Engineer: Our target is a TnsA-like heteromeric transposase endonuclease subunit from Streptomyces, or one domain of it: MAVPAGVDHAGPCIELSYVDAVHGRRRRPLRDCVTGRFEDVDPVRTFRWSRGERHFPGWYWSATTGQHVGFESWLERDRLLLMDFDPNVVGISSQPFWLHWHDGKRERRHAPDYFVRRADGSAVVVDVRADDRIEPKDAEAFEMTRLLCAQAGWRFERLGTPDAVVLANARWLSRYRHPRCLHDPAAARLREVFAAPEPLMVGADAAGDRLLTLPVLFHLLWTQDLTSEAMTVELLGPDTIVHLANGVGR

The starting design is a 64-residue minibinder: MDEELAEEVVKEYEEKLEKDPELTKFQREHLTFRLKGFLKAKGVNNSKSPKTYIAEFQEYIENF

Predicted starting complex, target first:
Amino acid sequence: MAVPAGVDHAGPCIELSYVDAVHGRRRRPLRDCVTGRFEDVDPVRTFRWSRGERHFPGWYWSATTGQHVGFESWLERDRLLLMDFDPNVVGISSQPFWLHWHDGKRERRHAPDYFVRRADGSAVVVDVRADDRIEPKDAEAFEMTRLLCAQAGWRFERLGTPDAVVLANARWLSRYRHPRCLHDPAAARLREVFAAPEPLMVGADAAGDRLLTLPVLFHLLWTQDLTSEAMTVELLGPDTIVHLANGVGR
Amino acid sequence: MDEELAEEVVKEYEEKLEKDPELTKFQREHLTFRLKGFLKAKGVNNSKSPKTYIAEFQEYIENF
Repeated sequence: MAVPAGVDHAGPCIELSYVDAVHGRRRRPLRDCVTGRFEDVDPVRTFRWSRGERHFPGWYWSATTGQHVGFESWLERDRLLLMDFDPNVVGISSQPFWLHWHDGKRERRHAPDYFVRRADGSAVVVDVRADDRIEPKDAEAFEMTRLLCAQAGWRFERLGTPDAVVLANARWLSRYRHPRCLHDPAAARLREVFAAPEPLMVGADAAGDRLLTLPVLFHLLWTQDLTSEAMTVELLGPDTIVHLANGVGR
Repeated sequence: MDEELAEEVVKEYEEKLEKDPELTKFQREHLTFRLKGFLKAKGVNNSKSPKTYIAEFQEYIENF
């Protein structure tokens, strides 16, 4: 796919429009924004913004940020949940900014669905779109977005339908994502029990009364203090092998 | 404590869970086990309906 002329010449610079908590609405050259904390900004558009059709917007409480994050489709909610589950994601904002550029004929703009801050300090700009819903014009817009993000040192990802097993397990665990699910004595027992790999229910019973230990076990799987490689290929069950996460000295 | 009402609450909840296609047998059994614990701790009497107890339980266990 060819890069539009506005991207690679000295015409108007590429710009971001966003909402800064201190200064209100801002519009600045992209090059001046590369160190910005866009995981902390408010959305730049209403959740009813669409191509003329109503959406069913919603709010997802993120354990990562301790705040609600918006979504405008079930696919967005699913991807938001998976980003929240990823232990290497430390910040998430929805609709973080408008990217502005000139394509040689007119000014264009695009608001990505999410801005994601990773634990290593890197940033990922995310658009959510099902694989079977990408028309040629969409593919061009995604490629342009990728090129613009690269100028800021940001990675761009277009996320489609997730793996059904991964999603189902993460969705179940998300019921236990809130820190209120943590019970320190039960968690300590569970970490001792799962220092070696054990079946989920065997370990839960060994750690105490399962009325208490199962919700805490699910919370520790959500935070990934405990892990299971099987959850990428099988639905979580009583025989799922669970173990303490490698390199987690917490 | 009304054990017949407690059993009715559990039965109604199990029927509700069986209608949810996204729940596995393990997940339904876990949720039912939690309901039984909730009812035991709260104490069940005929001042409330099964539907009311189920609603209170769901509020008790729901995350944000």

How does it sit?

Analyst: All structures and outcomes here are computed, not measured. The binder's second helix lays Phe26, Gln27, His30, Leu31, Phe33 and Arg34 across a largely nonpolar target surface around Trp172, Tyr176 and Phe218. In the preceding loop, Glu22 pairs with target Arg171, while the binder's terminal Phe64 rests against target Trp61 and His178. Every residue numbered above 64 is the target's.

Engineer: Leu31 touches Trp172, Phe33 touches Arg210 and Leu211, and Phe64 touches target Trp61 and His178. Should I expect Leu31→Phe, Phe33→Trp and Phe64→Asp together to boost binding?

Analyst: No, expect a steep decline. No reliable pose emerges. Added bulk or the lost terminal ring could be responsible.

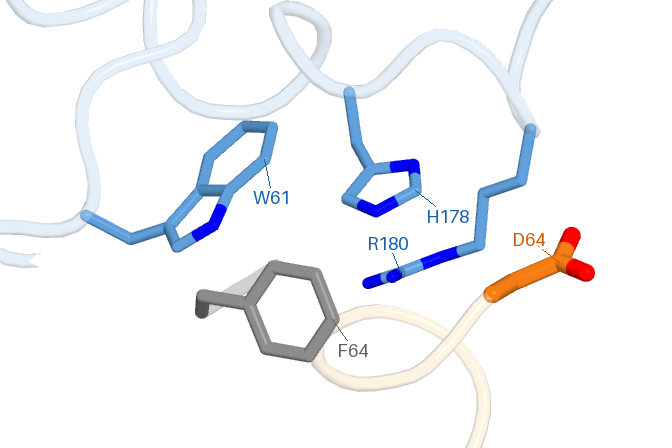
Phe64→Asp near target Trp61, His178 and Arg180, with the old side chain gray, the new orange and target residues blue. Here and below, any dashes link polar atoms that lie close in one sampled model; the text follows the consensus of the predictions, so the two can differ.

Engineer: Leu23 contacts Trp172, Phe26 nestles among Met201, Phe218, Gly237 and Pro238, and Glu62 grazes Arg180. Is combining Leu23→Ala, Phe26→Tyr and Glu62→Asp predicted to strengthen or weaken binding?

Analyst: Predicted to weaken it greatly. The binder cannot be placed with confidence. A hydroxyl may suit that nonpolar pocket poorly, but no change is isolated.

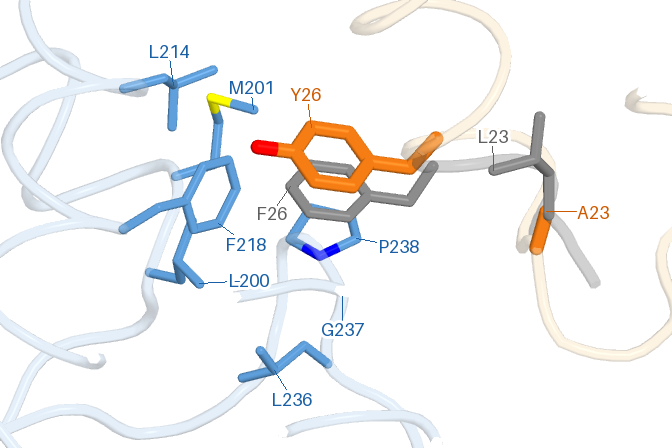
Phe26→Tyr and Leu23→Ala, with target Met201, Phe218 and Pro238.

Engineer: Glu3 and Glu4 make no lasting contact, and Asn63 brushes Arg180. Would a design with Glu3→Ile, Glu4→Lys and Asn63→Gly outcompete the start?

Analyst: Yes, it is predicted to, and it becomes the reference that further changes build on. Gly63's backbone hydrogen-bonds to Arg180. Glycine's flexibility may allow that, though the other changes could contribute.

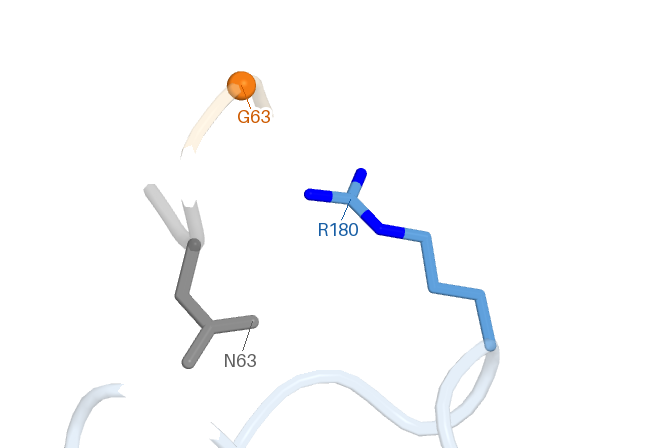
Asn63→Gly with target Arg180.

Engineer: Phe26 now touches Leu200 along with the rest of its pocket. Would swapping the reference for the Phe26→Leu design improve our hit?

Analyst: No, a major predicted setback, leaving no dependable pose. Leucine is also nonpolar, so the ring's size and shape probably matter.

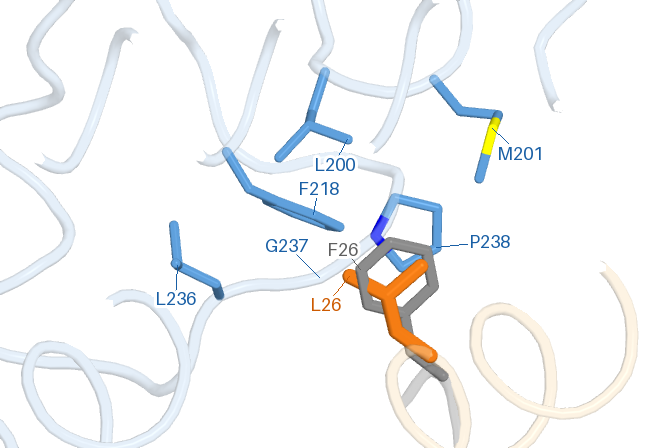
Phe26→Leu with target Leu200, Met201 and Phe218.

Engineer: Gln27 lies against Trp172, while Arg34 hydrogen-bonds to Tyr176 and contacts Pro215. Does Gln27→Met with Arg34→Ile retain, exceed or fall short of the reference's binding?

Analyst: It falls far short in the prediction, with no convincing placement. Isoleucine's side chain cannot supply that hydrogen bond, though either change could be responsible.

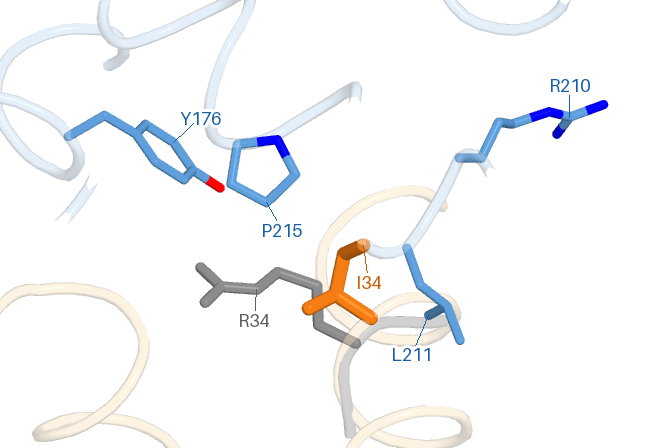
Arg34→Ile with target Tyr176 and Pro215.

Engineer: Should I expect Arg34→Lys alone, at that same Tyr176 and Pro215 contact, to boost binding?

Analyst: No, expect a large decline. Lysine only skims Tyr176, Leu211 and Pro215, and the hydrogen bond is gone. Charge alone seems insufficient without arginine's reach and guanidinium group.

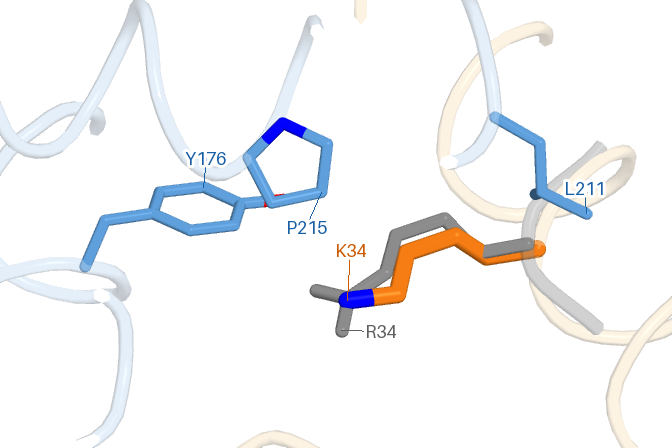
Arg34→Lys with target Tyr176, Leu211 and Pro215.

Engineer: Leu31 leans on Trp172. Is Leu31→Phe by itself predicted to strengthen or weaken binding?

Analyst: Predicted to weaken it. The ring touches Trp172 and Arg175, but Leu23 loses Trp172, and His30 and Arg34 lose Pro215. Its bulk probably displaces the helix.

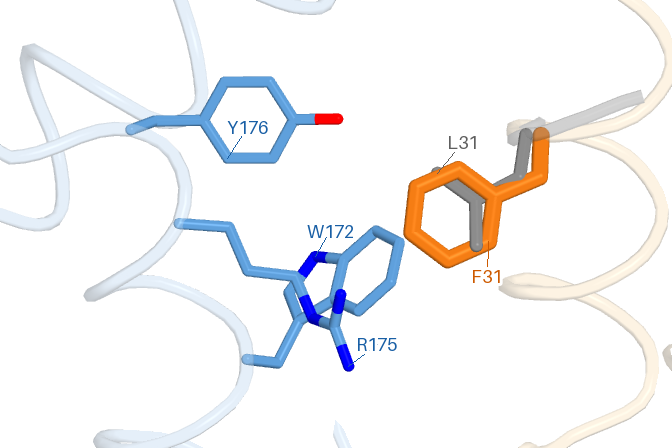
Leu31→Phe with target Trp172, Arg175 and Tyr176.

Engineer: Phe33 rests on Arg210 and Leu211. Would the Phe33→Leu design outcompete the reference?

Analyst: Yes, the prediction says it would, so this becomes the reference. Leucine keeps both partners. A smaller side chain may fit more easily, but the contacts alone don't explain the gain.

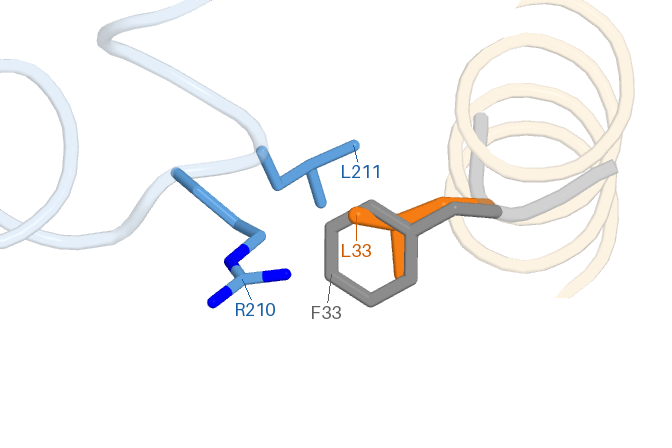
Phe33→Leu with target Arg210 and Leu211.

Engineer: Lys36, on the second helix, has no persistent target partner. Would switching to Lys36→Arg improve our hit?

Analyst: No, it's a predicted lateral move, and the reference stays. Arginine keeps the charge and finds no partner either.

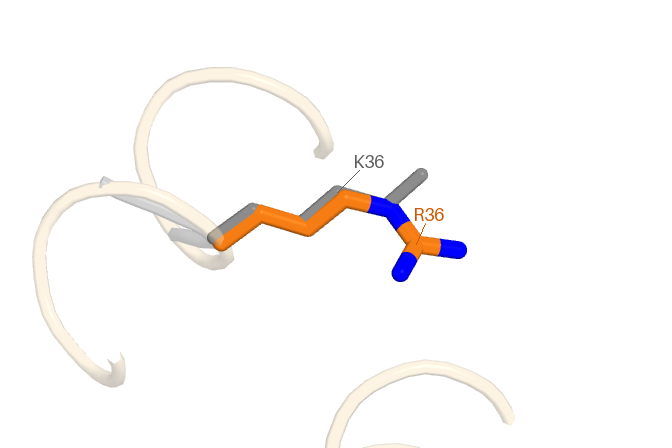
Lys36→Arg, with no target residue close enough to draw.

Engineer: Gln27 sits against Trp172. Does Gln27→Glu retain, exceed or fall short of the reference's binding?

Analyst: Its computed binding falls far short. Glutamate still touches Trp172, so the likely cost is partly burying a charge against the ring.

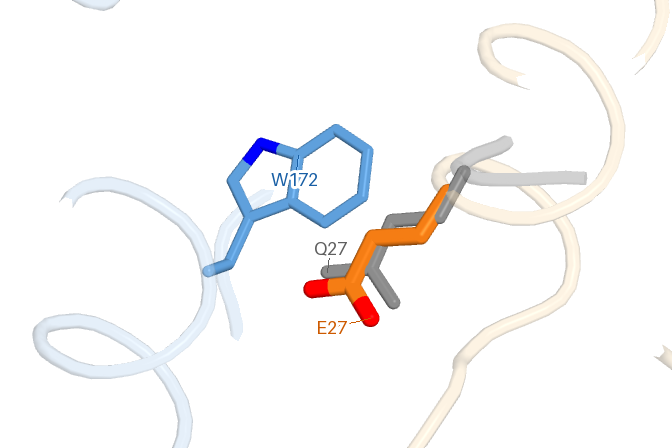
Gln27→Glu with target Trp172.

Engineer: Ile61, on the binder's third helix, only grazes Arg175 and Arg180. Should I expect Ile61→Val to boost binding?

Analyst: No, expect about the same, so we keep the reference. Valine grazes both too, suggesting that the extra carbon contributes little.

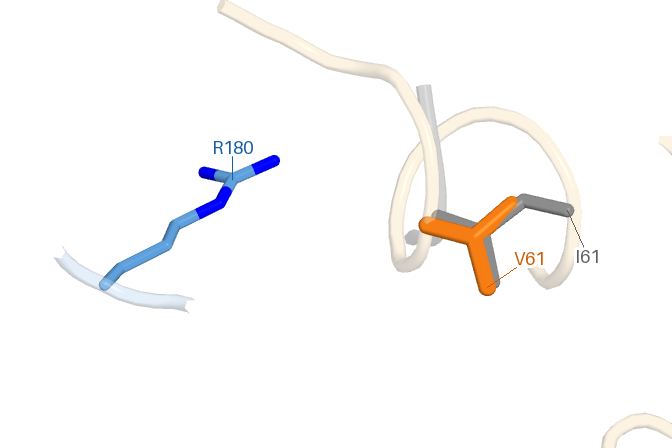
Ile61→Val with target Arg180.

Engineer: Beside that lightly engaged Ile61, Glu62 now forms a salt bridge with Arg175. Is Ile61→Ala with Glu62→Asp predicted to strengthen or weaken binding?

Analyst: Predicted to strengthen it, and both changes join the reference. Asp62 keeps the bridge and Ala61 brushes Arg175, although Arg34 loses Pro215 and Phe64 loses a contact with Arg180. Shorter side chains may let this end settle better, but neither change can take sole credit.

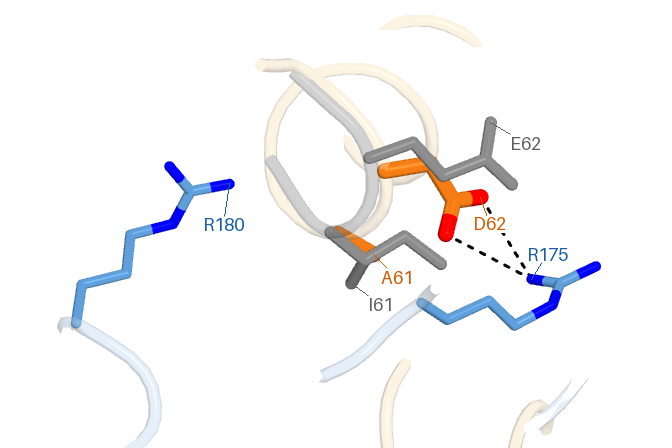
Glu62→Asp and Ile61→Ala with target Arg175 and Arg180.

Engineer: Ala41, farther along the second helix, makes no regular contact. Would the Ala41→Ser design outcompete the reference?

Analyst: Plausibly not; they are modelled as evenly matched, and alanine stays. Serine doesn't engage the target either.

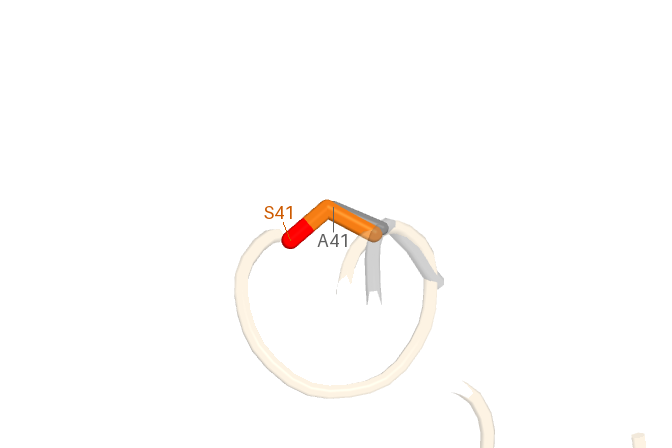
Ala41→Ser, with no target residue near enough to show.

Engineer: Phe26 sits among Met201, Phe218, Gly237 and Pro238. Would moving to Phe26→His improve our hit?

Analyst: No, expect a severe setback, without a trustworthy pose. Histidine is aromatic but smaller and polar. Taken with leucine and, less directly, tyrosine, this suggests that the pocket prefers a wholly nonpolar ring.

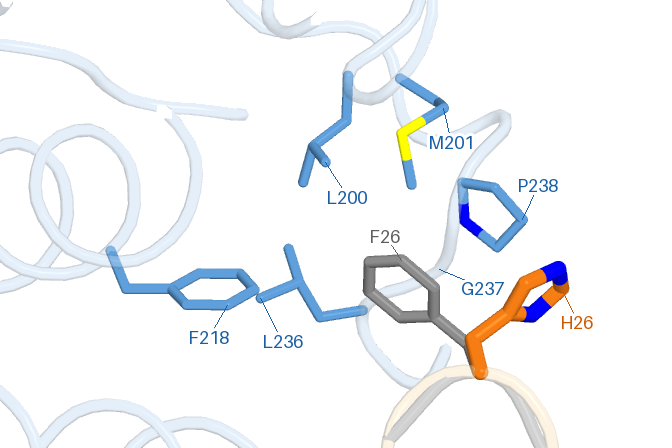
Phe26→His with target Met201, Phe218 and Pro238.

Engineer: Gln27 meets Trp172, and Phe64 lies against target Trp61, Arg177 and His178. Does Gln27→Met with Phe64→Leu retain, exceed or fall short of the reference's binding?

Analyst: It is predicted to fall far short. Met27 still meets Trp172, but Leu64 merely skims Arg177. Thr24 gains contact with Leu235, while Leu33 loses Arg210. The missing ring is a plausible cause, though methionine may share the blame.

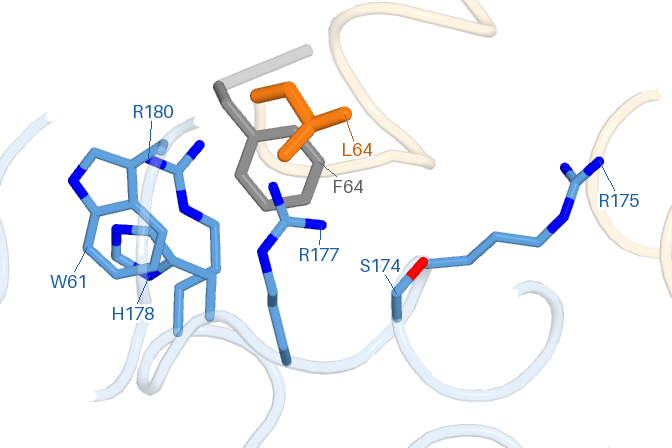
Phe64→Leu with target Trp61, Arg177 and His178.

Engineer: Which design comes out best?

Analyst: The one carrying Glu3→Ile, Glu4→Lys, Phe33→Leu, Ile61→Ala, Glu62→Asp and Asn63→Gly. It has a confidently modelled interface and is predicted to bind far better than the start: MDIKLAEEVVKEYEEKLEKDPELTKFQREHLTLRLKGFLKAKGVNNSKSPKTYIAEFQEYADGF

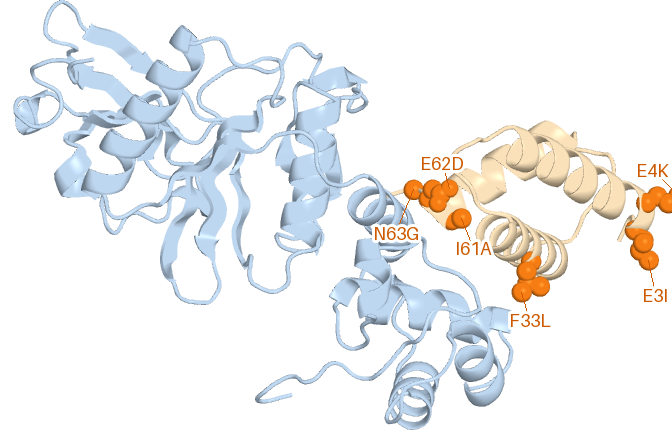
The final complex, with the target pale blue, the binder pale orange and changed side chains as orange spheres.

Engineer: What does this target want from a binder?

Analyst: The predictions favor a helix with phenylalanine at 26 in the Met201 and Phe218 pocket, neutral Gln27 and compact Leu31 against Trp172, and Arg34 hydrogen-bonding to Tyr176. At 33, they prefer leucine to phenylalanine against Arg210 and Leu211. His30 packs centrally and also bonds to Tyr176, and Glu22 pairs with Arg171, though no design varies either.

At the tail, they favor small Ala61, acidic Asp62 by Arg175 and Gly63 by Arg180, with aromatic Phe64 against target Trp61, all on evidence from combined changes. They argue against replacing Phe26 or Arg34, putting a negative charge at 27, enlarging 31 and, less certainly, removing the ring at 64.